Target: Bacillithiol system redox-active protein YtxJ, from Flavobacteriia: MNWTVLEGTADLHALEAASGDRGFLVLKHSTRCPVSSQAALSLQRWEAPADTPPLFLVYVVEDRSLSLAMADRWEVRHESPQLLWWLNGKIQHHTSHFEVRGTTISAWMDQTIAPNLG
Starting nanobody, numbered sequentially along the chain: QVKLEESGGGLVQAGGSLRLSCAASGRTFSIGLIGWFRQTPGKERELVAAINLYRGKPHYADSVKGRFTISRDNAKSTVYLQMNSLKPEDTAVYYCAAEDVDEDLWYWGPGTQVTVSS

Here is the predicted structure of the unmutated complex.
Amino acid sequence: MNWTVLEGTADLHALEAASGDRGFLVLKHSTRCPVSSQAALSLQRWEAPADTPPLFLVYVVEDRSLSLAMADRWEVRHESPQLLWWLNGKIQHHTSHFEVRGTTISAWMDQTIAPNLG
Amino acid sequence: QVKLEESGGGLVQAGGSLRLSCAASGRTFSIGLIGWFRQTPGKERELVAAINLYRGKPHYADSVKGRFTISRDNAKSTVYLQMNSLKPEDTAVYYCAAEDVDEDLWYWGPGTQVTVSS
């Protein structure tokens, strides 16, 4: 799947306000972390379903202040790699390290879409 | 400075066993993930086994499940990889690696050679 790299000055309130019905995914990525590099490659190669939420990437070392602001704002302990799904005003799902992969996103979508009608 | 140092590598016959150790020394830090990667010539480093120190959950590559066991010494920043039923395909340089959660950095050992003869 493809992603949009967030600039270090990105406004998280504006990102949330611009989100659509599916919310959005965030990948916290470190180019210095082998687990993070494998996770990013795995997601890049993954054939995402058409209804997959848009994915944003933050470089946790280069844009550390944005990365820590996410942890503070969303009240999710910082890890790398970390995948988060913001939906309906909050982080509905998050995972780190070895579960950061396309099958996790699929499982979240099945879990969130199947019971939820509104 | 943080240093990781592997030991326990060597030459072993197929079906045999080895135990790798990784000792951390130097400045203390908040360790997240710690474990073992391996690399063969012409290939990228691949994860072998890792353990999350605050969640305590071990993770294994599919190729080593049931044969390898990662463990830690609770009193020290030391991890072990027990490698049983070794195969020639396990021949590689094995690297210890640890995540510094506070700095979003990873530390690597220099690697130890494991050679499994048929």
Every structure and every binding effect described here is a computational prediction; nothing has been measured in a laboratory.

The first mutant carries two changes in the third binding loop (CDR3): arginine in place of Glu99 and isoleucine in place of Trp106. Its predicted affinity is much lower than that of the starting design, which remains the parent sequence. In the parent, Glu99 hydrogen-bonds to target His97, while Trp106 lies against target Cys33, Pro34 and Val35. The mutant has no reliably predicted placement, so its new contacts cannot be read. Reversing the charge at 99 may be costly, but the smaller side chain at 106 could equally be responsible.

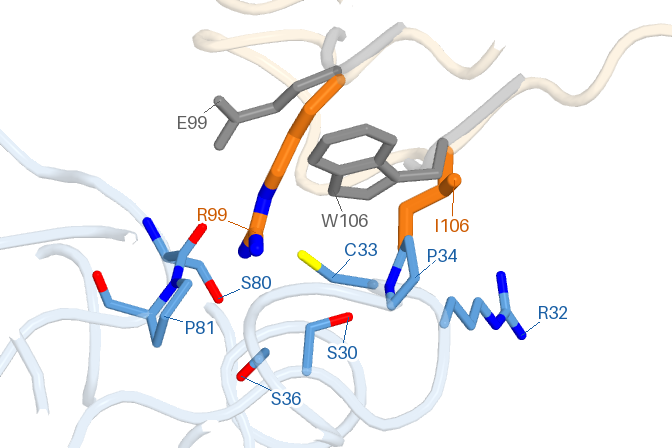
Arginine in place of Glu99 and isoleucine in place of Trp106, with the mutant laid onto the parent's pose near target Ser30, Cys33, Pro34 and Ser80; old side chains are gray, new ones orange and target residues blue. Only one of the repeated predictions is pictured each time, with dashes for its possible hydrogen bonds; only those that persist from model to model count as bonds in the text.

The next mutant has phenylalanine in place of Tyr54, in the second binding loop (CDR2), and glutamate in place of Asp102, in CDR3. Predicted affinity is essentially unchanged, and the parent sequence is kept. Phe54 still rests against target Arg77, as Tyr54 does, and residue 102 still hydrogen-bonds to target Arg64 through its backbone. Both changes are conservative in shape or charge, which probably explains the small effect. Elsewhere, Leu33 loses its contact with target Val35, and Asn52 its hydrogen bond to target His97.

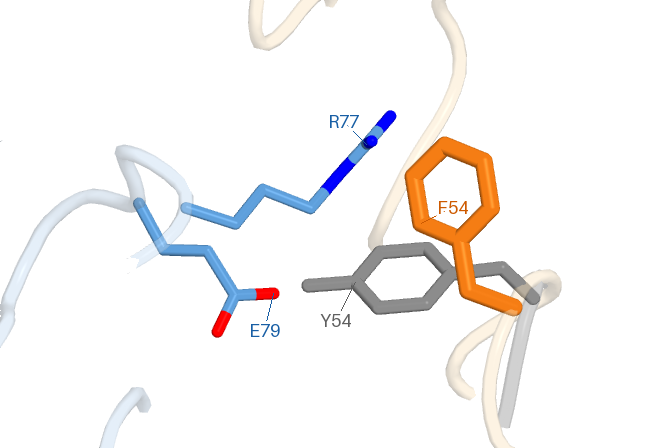
Phenylalanine in place of Tyr54, shown with target Arg77 and Glu79.

Serine in place of Gly32, in the first binding loop (CDR1), is now combined with methionine in place of Trp106. The predicted affinity is higher, and this double mutant becomes the parent sequence. Gly32 has no lasting contact with the target, and Ser32 only grazes target Glu79 and His97. Met106 keeps the contact with target Val35 but gives up those with Cys33 and Pro34. Meanwhile, the binder's Glu99 and Asp104 both gain hydrogen bonds to target Ser80, and the backbone of Asp104 gains one to target Ser30. A slimmer, flexible side chain at 106 may let CDR3 settle closer, though the pair does not show which change matters.

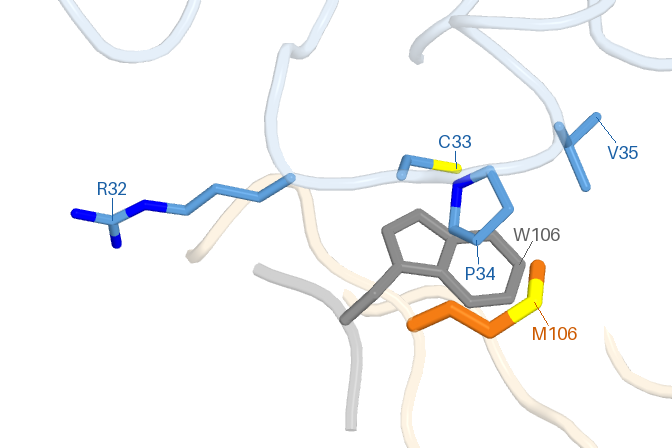
Methionine in place of Trp106, shown with target Arg32, Cys33, Pro34 and Val35.

A single change follows in CDR1: tyrosine in place of Leu33. The modelled interaction becomes much weaker, so the parent sequence stands. Leu33 lies against target His97 and Phe98 in the parent. With tyrosine, the prediction settles on no dependable arrangement, leaving no new contacts to compare. Tyrosine is bulkier than leucine and carries a polar hydroxyl, so it is probably a poor match for the space leucine fills.

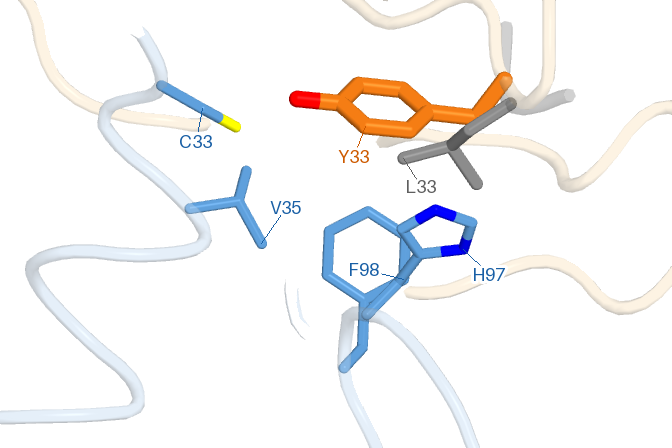
Tyrosine in place of Leu33, shown with target Cys33, Val35, His97 and Phe98.

Another mutant pairs arginine in place of Tyr54 with phenylalanine in place of Glu99. Predicted affinity is lower, and the parent sequence does not change. Arg54 still lies along target Arg77, now with two positive charges near each other, but it also forms a salt bridge with target Glu79. That bridge replaces one made by the binder's Arg55. In CDR3, Glu99 hydrogen-bonds to target Ser80 and His97; Phe99 can only lie against Cys33 and Ser80. Losing those polar contacts is a plausible reason for the drop, but the pair does not separate the two changes.

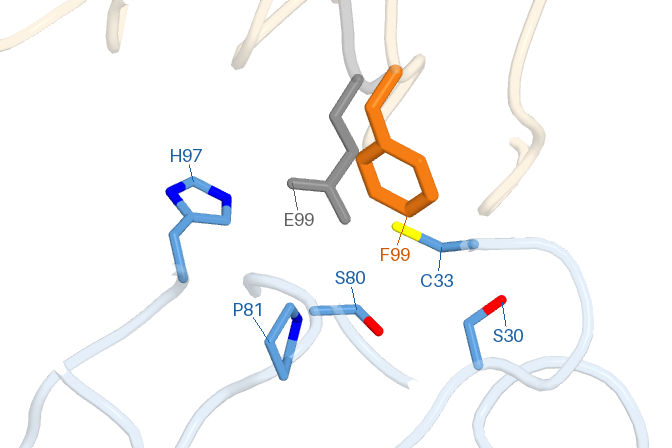
Phenylalanine in place of Glu99, shown with target Ser30, Cys33, Ser80 and His97.

Leucine in place of Asp102, in CDR3, is tried alone. The predicted affinity is higher, and the change is carried into the parent sequence. The hydrogen bond to target Arg64 survives because it comes from the backbone of residue 102, not from its side chain. This suggests that the acidic group is dispensable here. The backbone of Met106 also gains a hydrogen bond with the backbone of target Arg32. The listed contacts give leucine's own side chain no clear role, so they only partly account for the gain.

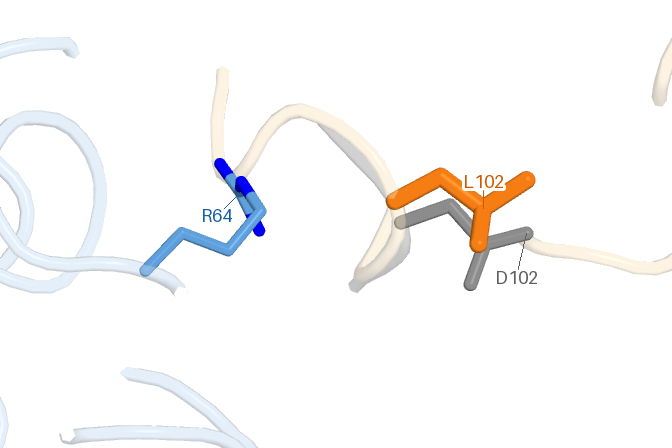
Leucine in place of Asp102, shown with target Arg64.

Two CDR2 changes are made together: serine in place of Asn52 and arginine in place of Tyr54. The modelled interaction gets stronger, and both changes join the parent sequence. Asn52 hydrogen-bonds to target Glu79; the shorter Ser52 instead hydrogen-bonds to target His97 and rests against it. Arg54 reaches both target Arg77 and Glu79, taking over the salt bridge to Glu79 from Arg55. Leu33 regains target Val35, and Val101 now touches Glu79, while the binder's Glu99 loses its hydrogen bond to His97. The attraction between Arg54 and Glu79 may outweigh the nearby positive charge of Arg77, although the contribution of Ser52 is not isolated.

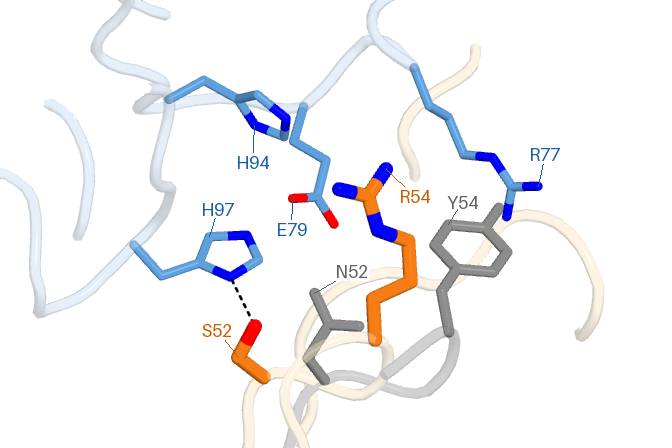
Serine in place of Asn52 and arginine in place of Tyr54, shown with target Arg77, Glu79, His94 and His97.

In CDR3, glutamate in place of Asp104 is tested alone. Predicted affinity is lower, and the parent sequence is retained. Asp104 makes a salt bridge with target Arg64, hydrogen-bonds to His78 and Ser80, and lies against Val60 and His78; its backbone also bonds to Ser30. Glu104 keeps the contacts with Val60 and His78 but loses the salt bridge and the Ser80 bond, and its backbone bonds to Arg32 instead of Ser30. The charge is the same, so the longer side chain is the likelier problem.

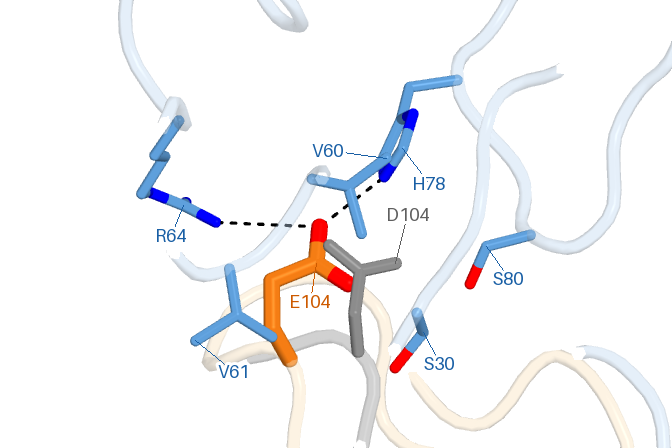
Glutamate in place of Asp104, shown with target Ser30, Val60, Arg64, His78 and Ser80.

The next mutant combines arginine in place of Leu33, in CDR1, with leucine in place of Ala50, in CDR2. Its predicted affinity is much lower, leaving the parent sequence as it is. Leu33 lies against target Val35, His97 and Phe98, and Ala50 against Phe98. No trustworthy placement emerges for the mutant, so neither replacement's contacts can be described. A charged arginine is an unlikely partner for the greasy Val35 and Phe98, but the added bulk at 50 may also contribute.

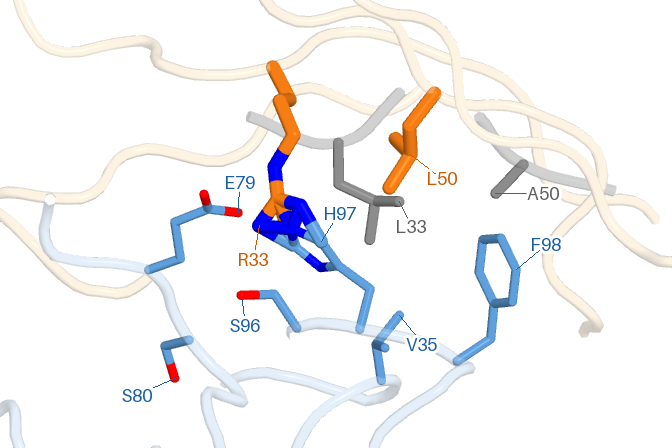
Arginine in place of Leu33 and leucine in place of Ala50, shown with target Val35, Ser96, His97 and Phe98.

Isoleucine in place of Lys57, in CDR2, is paired with phenylalanine in place of Glu99, in CDR3. The modelled interaction is much weaker, and the parent sequence is unchanged. Residue 57 makes only slight contact with the target's own Glu99 before and after. The binder's Glu99 loses its hydrogen bond to target Ser80; Phe99 lies against Ser30, Cys33 and Ser80 instead. Arg54 also loses its salt bridge with target Glu79. Replacing an acid with a nonpolar ring may suit this polar spot poorly, though the loss of Lys57 cannot be excluded as a cause.

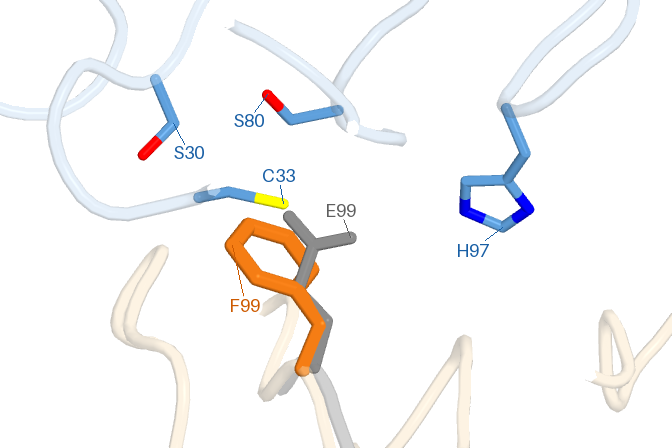
Phenylalanine in place of the binder's Glu99, shown with target Ser30, Cys33, Ser80 and His97.

Two leucines enter CDR3 together, one in place of Val101 and one in place of Asp104. Predicted affinity is much lower, so neither is carried forward. Val101 touches target Glu79, while Asp104 makes the salt bridge with Arg64 and the hydrogen bonds to His78 and Ser80. The mutant's placement is too uncertain for its contacts to be read. Leucine cannot supply the charge or side-chain hydrogen bonds of Asp104, a likely reason for the loss, but the effect of Leu101 is not separated.

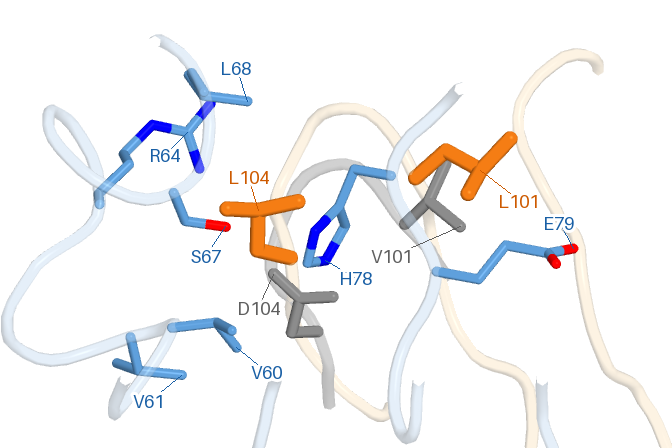
Leucines in place of Val101 and Asp104, shown with target Val60, Arg64, His78 and Glu79.

Back in CDR2, lysine replaces Ser52 and leucine replaces Arg55. The predicted affinity is much lower, and the parent sequence remains. On contacts alone, Lys52 looks well placed: it hydrogen-bonds to target Ser96, stays against His97 and forms a salt bridge with the target's Glu99. Leu55, however, loses Arg55's contact with target Thr95. The Arg54 salt bridge with Glu79 also disappears, as do Leu33's contact with Val35 and Val101's with Glu79. These losses may outweigh what lysine gains, but the contacts do not fully explain so large a drop.

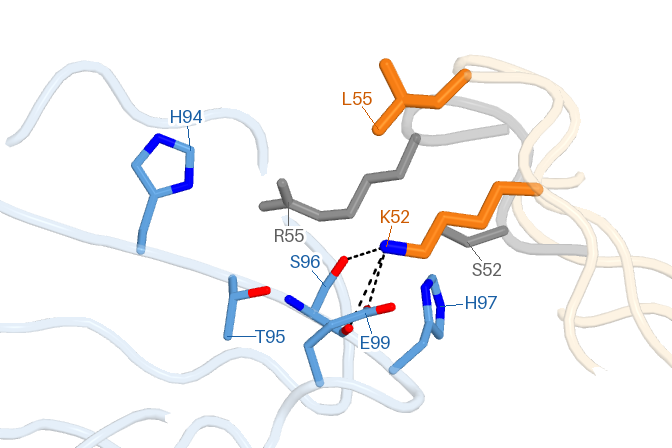
Lysine in place of Ser52 and leucine in place of Arg55, shown with target Thr95, Ser96, His97 and Glu99.

Leucine in place of Ala50 is now combined with glutamate in place of Asp104. The modelled interaction is much weaker, and the parent sequence holds. Leu50 still lies against target Phe98, as Ala50 does. Here Glu104 keeps the salt bridge with target Arg64 and the hydrogen bond to His78, but not the bond to Ser80 or the backbone bond to Ser30. The longer acid again seems a poorer fit, and extra bulk at 50 may add to the harm.

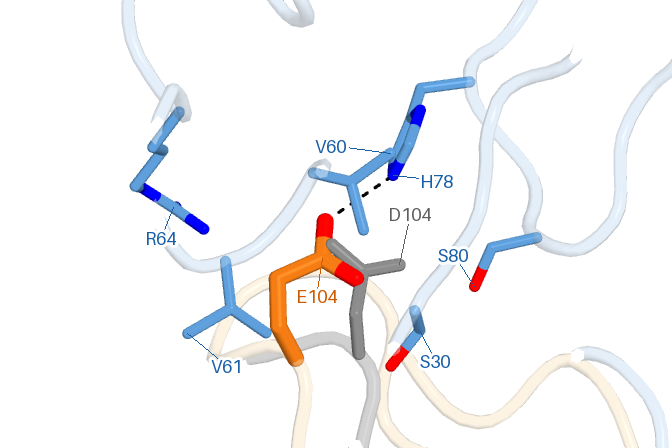
Glutamate in place of Asp104, shown with target Ser30, Val61, Arg64, His78 and Ser80.

Proline in place of Val101, in CDR3, comes alone. Predicted affinity is lower, and the parent sequence keeps its valine. Val101 rests against target Glu79, whereas Pro101 shifts to His78. Nearby, the backbone of Glu103 loses its bond to target Arg64, and that of Asp104 moves from Ser30 to Arg32. Proline's rigid ring probably disturbs the loop's backbone contacts.

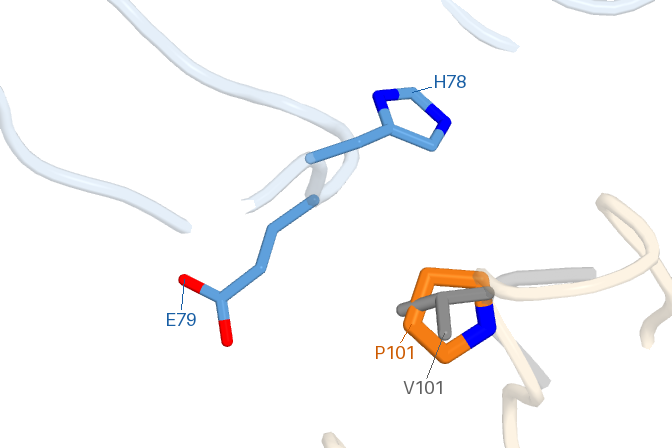
Proline in place of Val101, shown with target His78 and Glu79.

A further mutant has lysine in place of Arg55, in CDR2, and phenylalanine in place of Leu105, in CDR3. Its predicted affinity is lower, and the parent sequence is kept. Arg55 lies against target Thr95; Lys55 finds no lasting partner. Phe105 still covers target Arg32, as Leu105 does. Ser52 loses both its contacts with His97, while the binder's Glu99 regains a hydrogen bond there. Lysine keeps the positive charge, so charge alone does not seem to be what Arg55 provides, though the pair leaves the cause open.

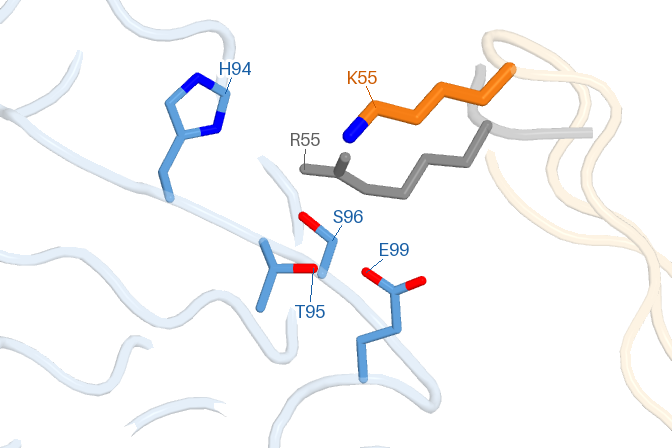
Lysine in place of Arg55, shown with target His94, Thr95, Ser96 and Glu99.

Arginine in place of His59, in CDR2, is tested alone. The modelled interaction becomes weaker, and the parent sequence stays. Both side chains lie against target Phe98, but Arg59 also comes near target Arg101, and Arg54 loses its salt bridge with Glu79. Repulsion between the two positive charges is a reasonable explanation.

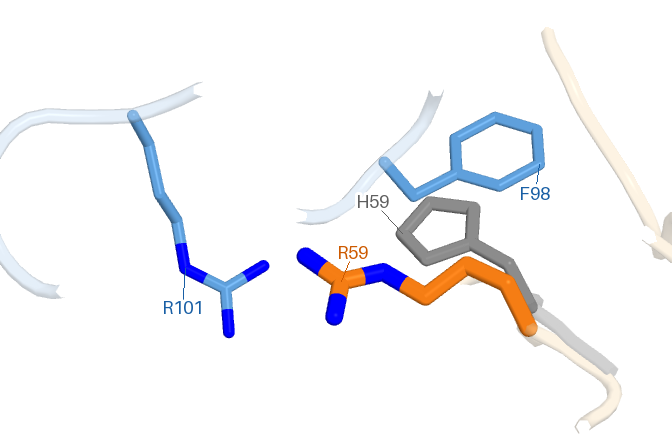
Arginine in place of His59, shown with target Phe98 and Arg101.

Serine in place of Glu103, in CDR3, is another single change. Predicted affinity is about the same, and the parent sequence is not updated. The backbone of Glu103 hydrogen-bonds to target Arg64; Ser103 merely brushes Val61 and Arg64. This bond therefore appears to contribute little by itself.

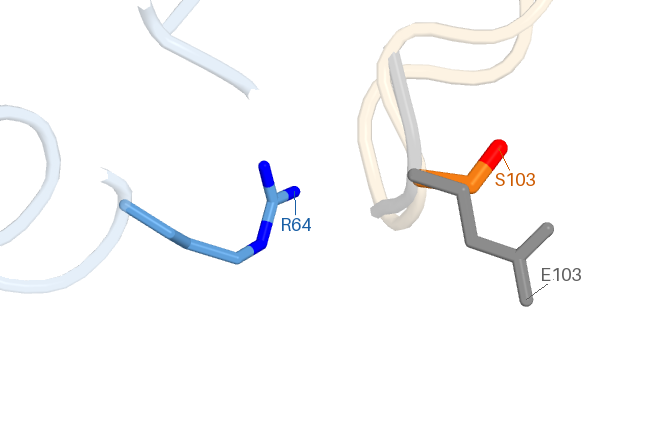
Serine in place of Glu103, shown with target Arg64.

The best design overall is the parent sequence with Ser32, Leu33, Ser52, Arg54, Leu102 and Met106, all but Leu33 being changes from the start. Its predicted affinity is far higher than the starting design's: QVKLEESGGGLVQAGGSLRLSCAASGRTFSISLIGWFRQTPGKERELVAAISLRRGKPHYADSVKGRFTISRDNAKSTVYLQMNSLKPEDTAVYYCAAEDVLEDLMYWGPGTQVTVSS

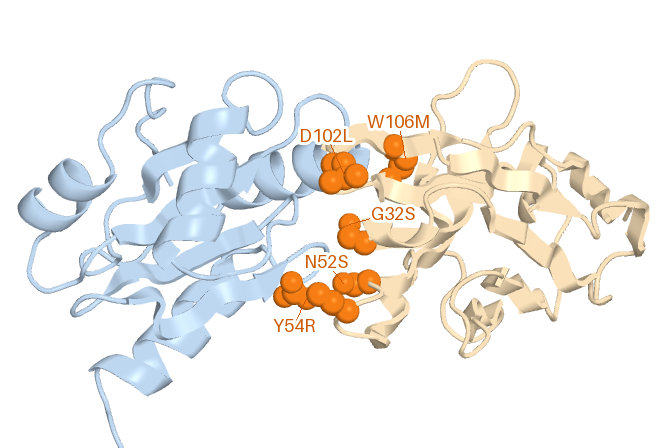
The whole final complex, with the target pale blue, the binder pale orange and the side chains that differ from the start shown as orange spheres.

For this target, the predictions favor a compact, greasy center ringed by well-placed charges. Leu33 suits the patch formed by target Val35, His97 and Phe98: tyrosine is much worse alone, and arginine is much worse alongside Leu50. Ala50 also faces Phe98, and leucine there appears only in losing pairs, so keeping it small is prudent rather than proven. His59 is favored over arginine, which approaches target Arg101.

In CDR3, position 104 calls for a short acid that can engage target Arg64, His78 and Ser80. Glutamate is worse alone, and leucine is much worse alongside Leu101. Glu99 also looks worth keeping, since arginine and phenylalanine there occur only in losing pairs, though neither is tested alone. Val101 is better than proline. Leucine is favored at 102, where the backbone makes the contact, while 103 tolerates serine. Methionine at 106 succeeds together with Ser32, so its own share is uncertain.

In CDR2, Arg54 can pair with target Glu79 and succeeds alongside Ser52, but it does not rescue a design carrying Phe99. Arg55 is best left alone, as both its replacements appear in losing pairs. The predictions advise against placing charge in the greasy center, lengthening the acid at 104 or adding positive charge near Arg101. They also caution that a new salt bridge, like that of Lys52, does not guarantee a better design.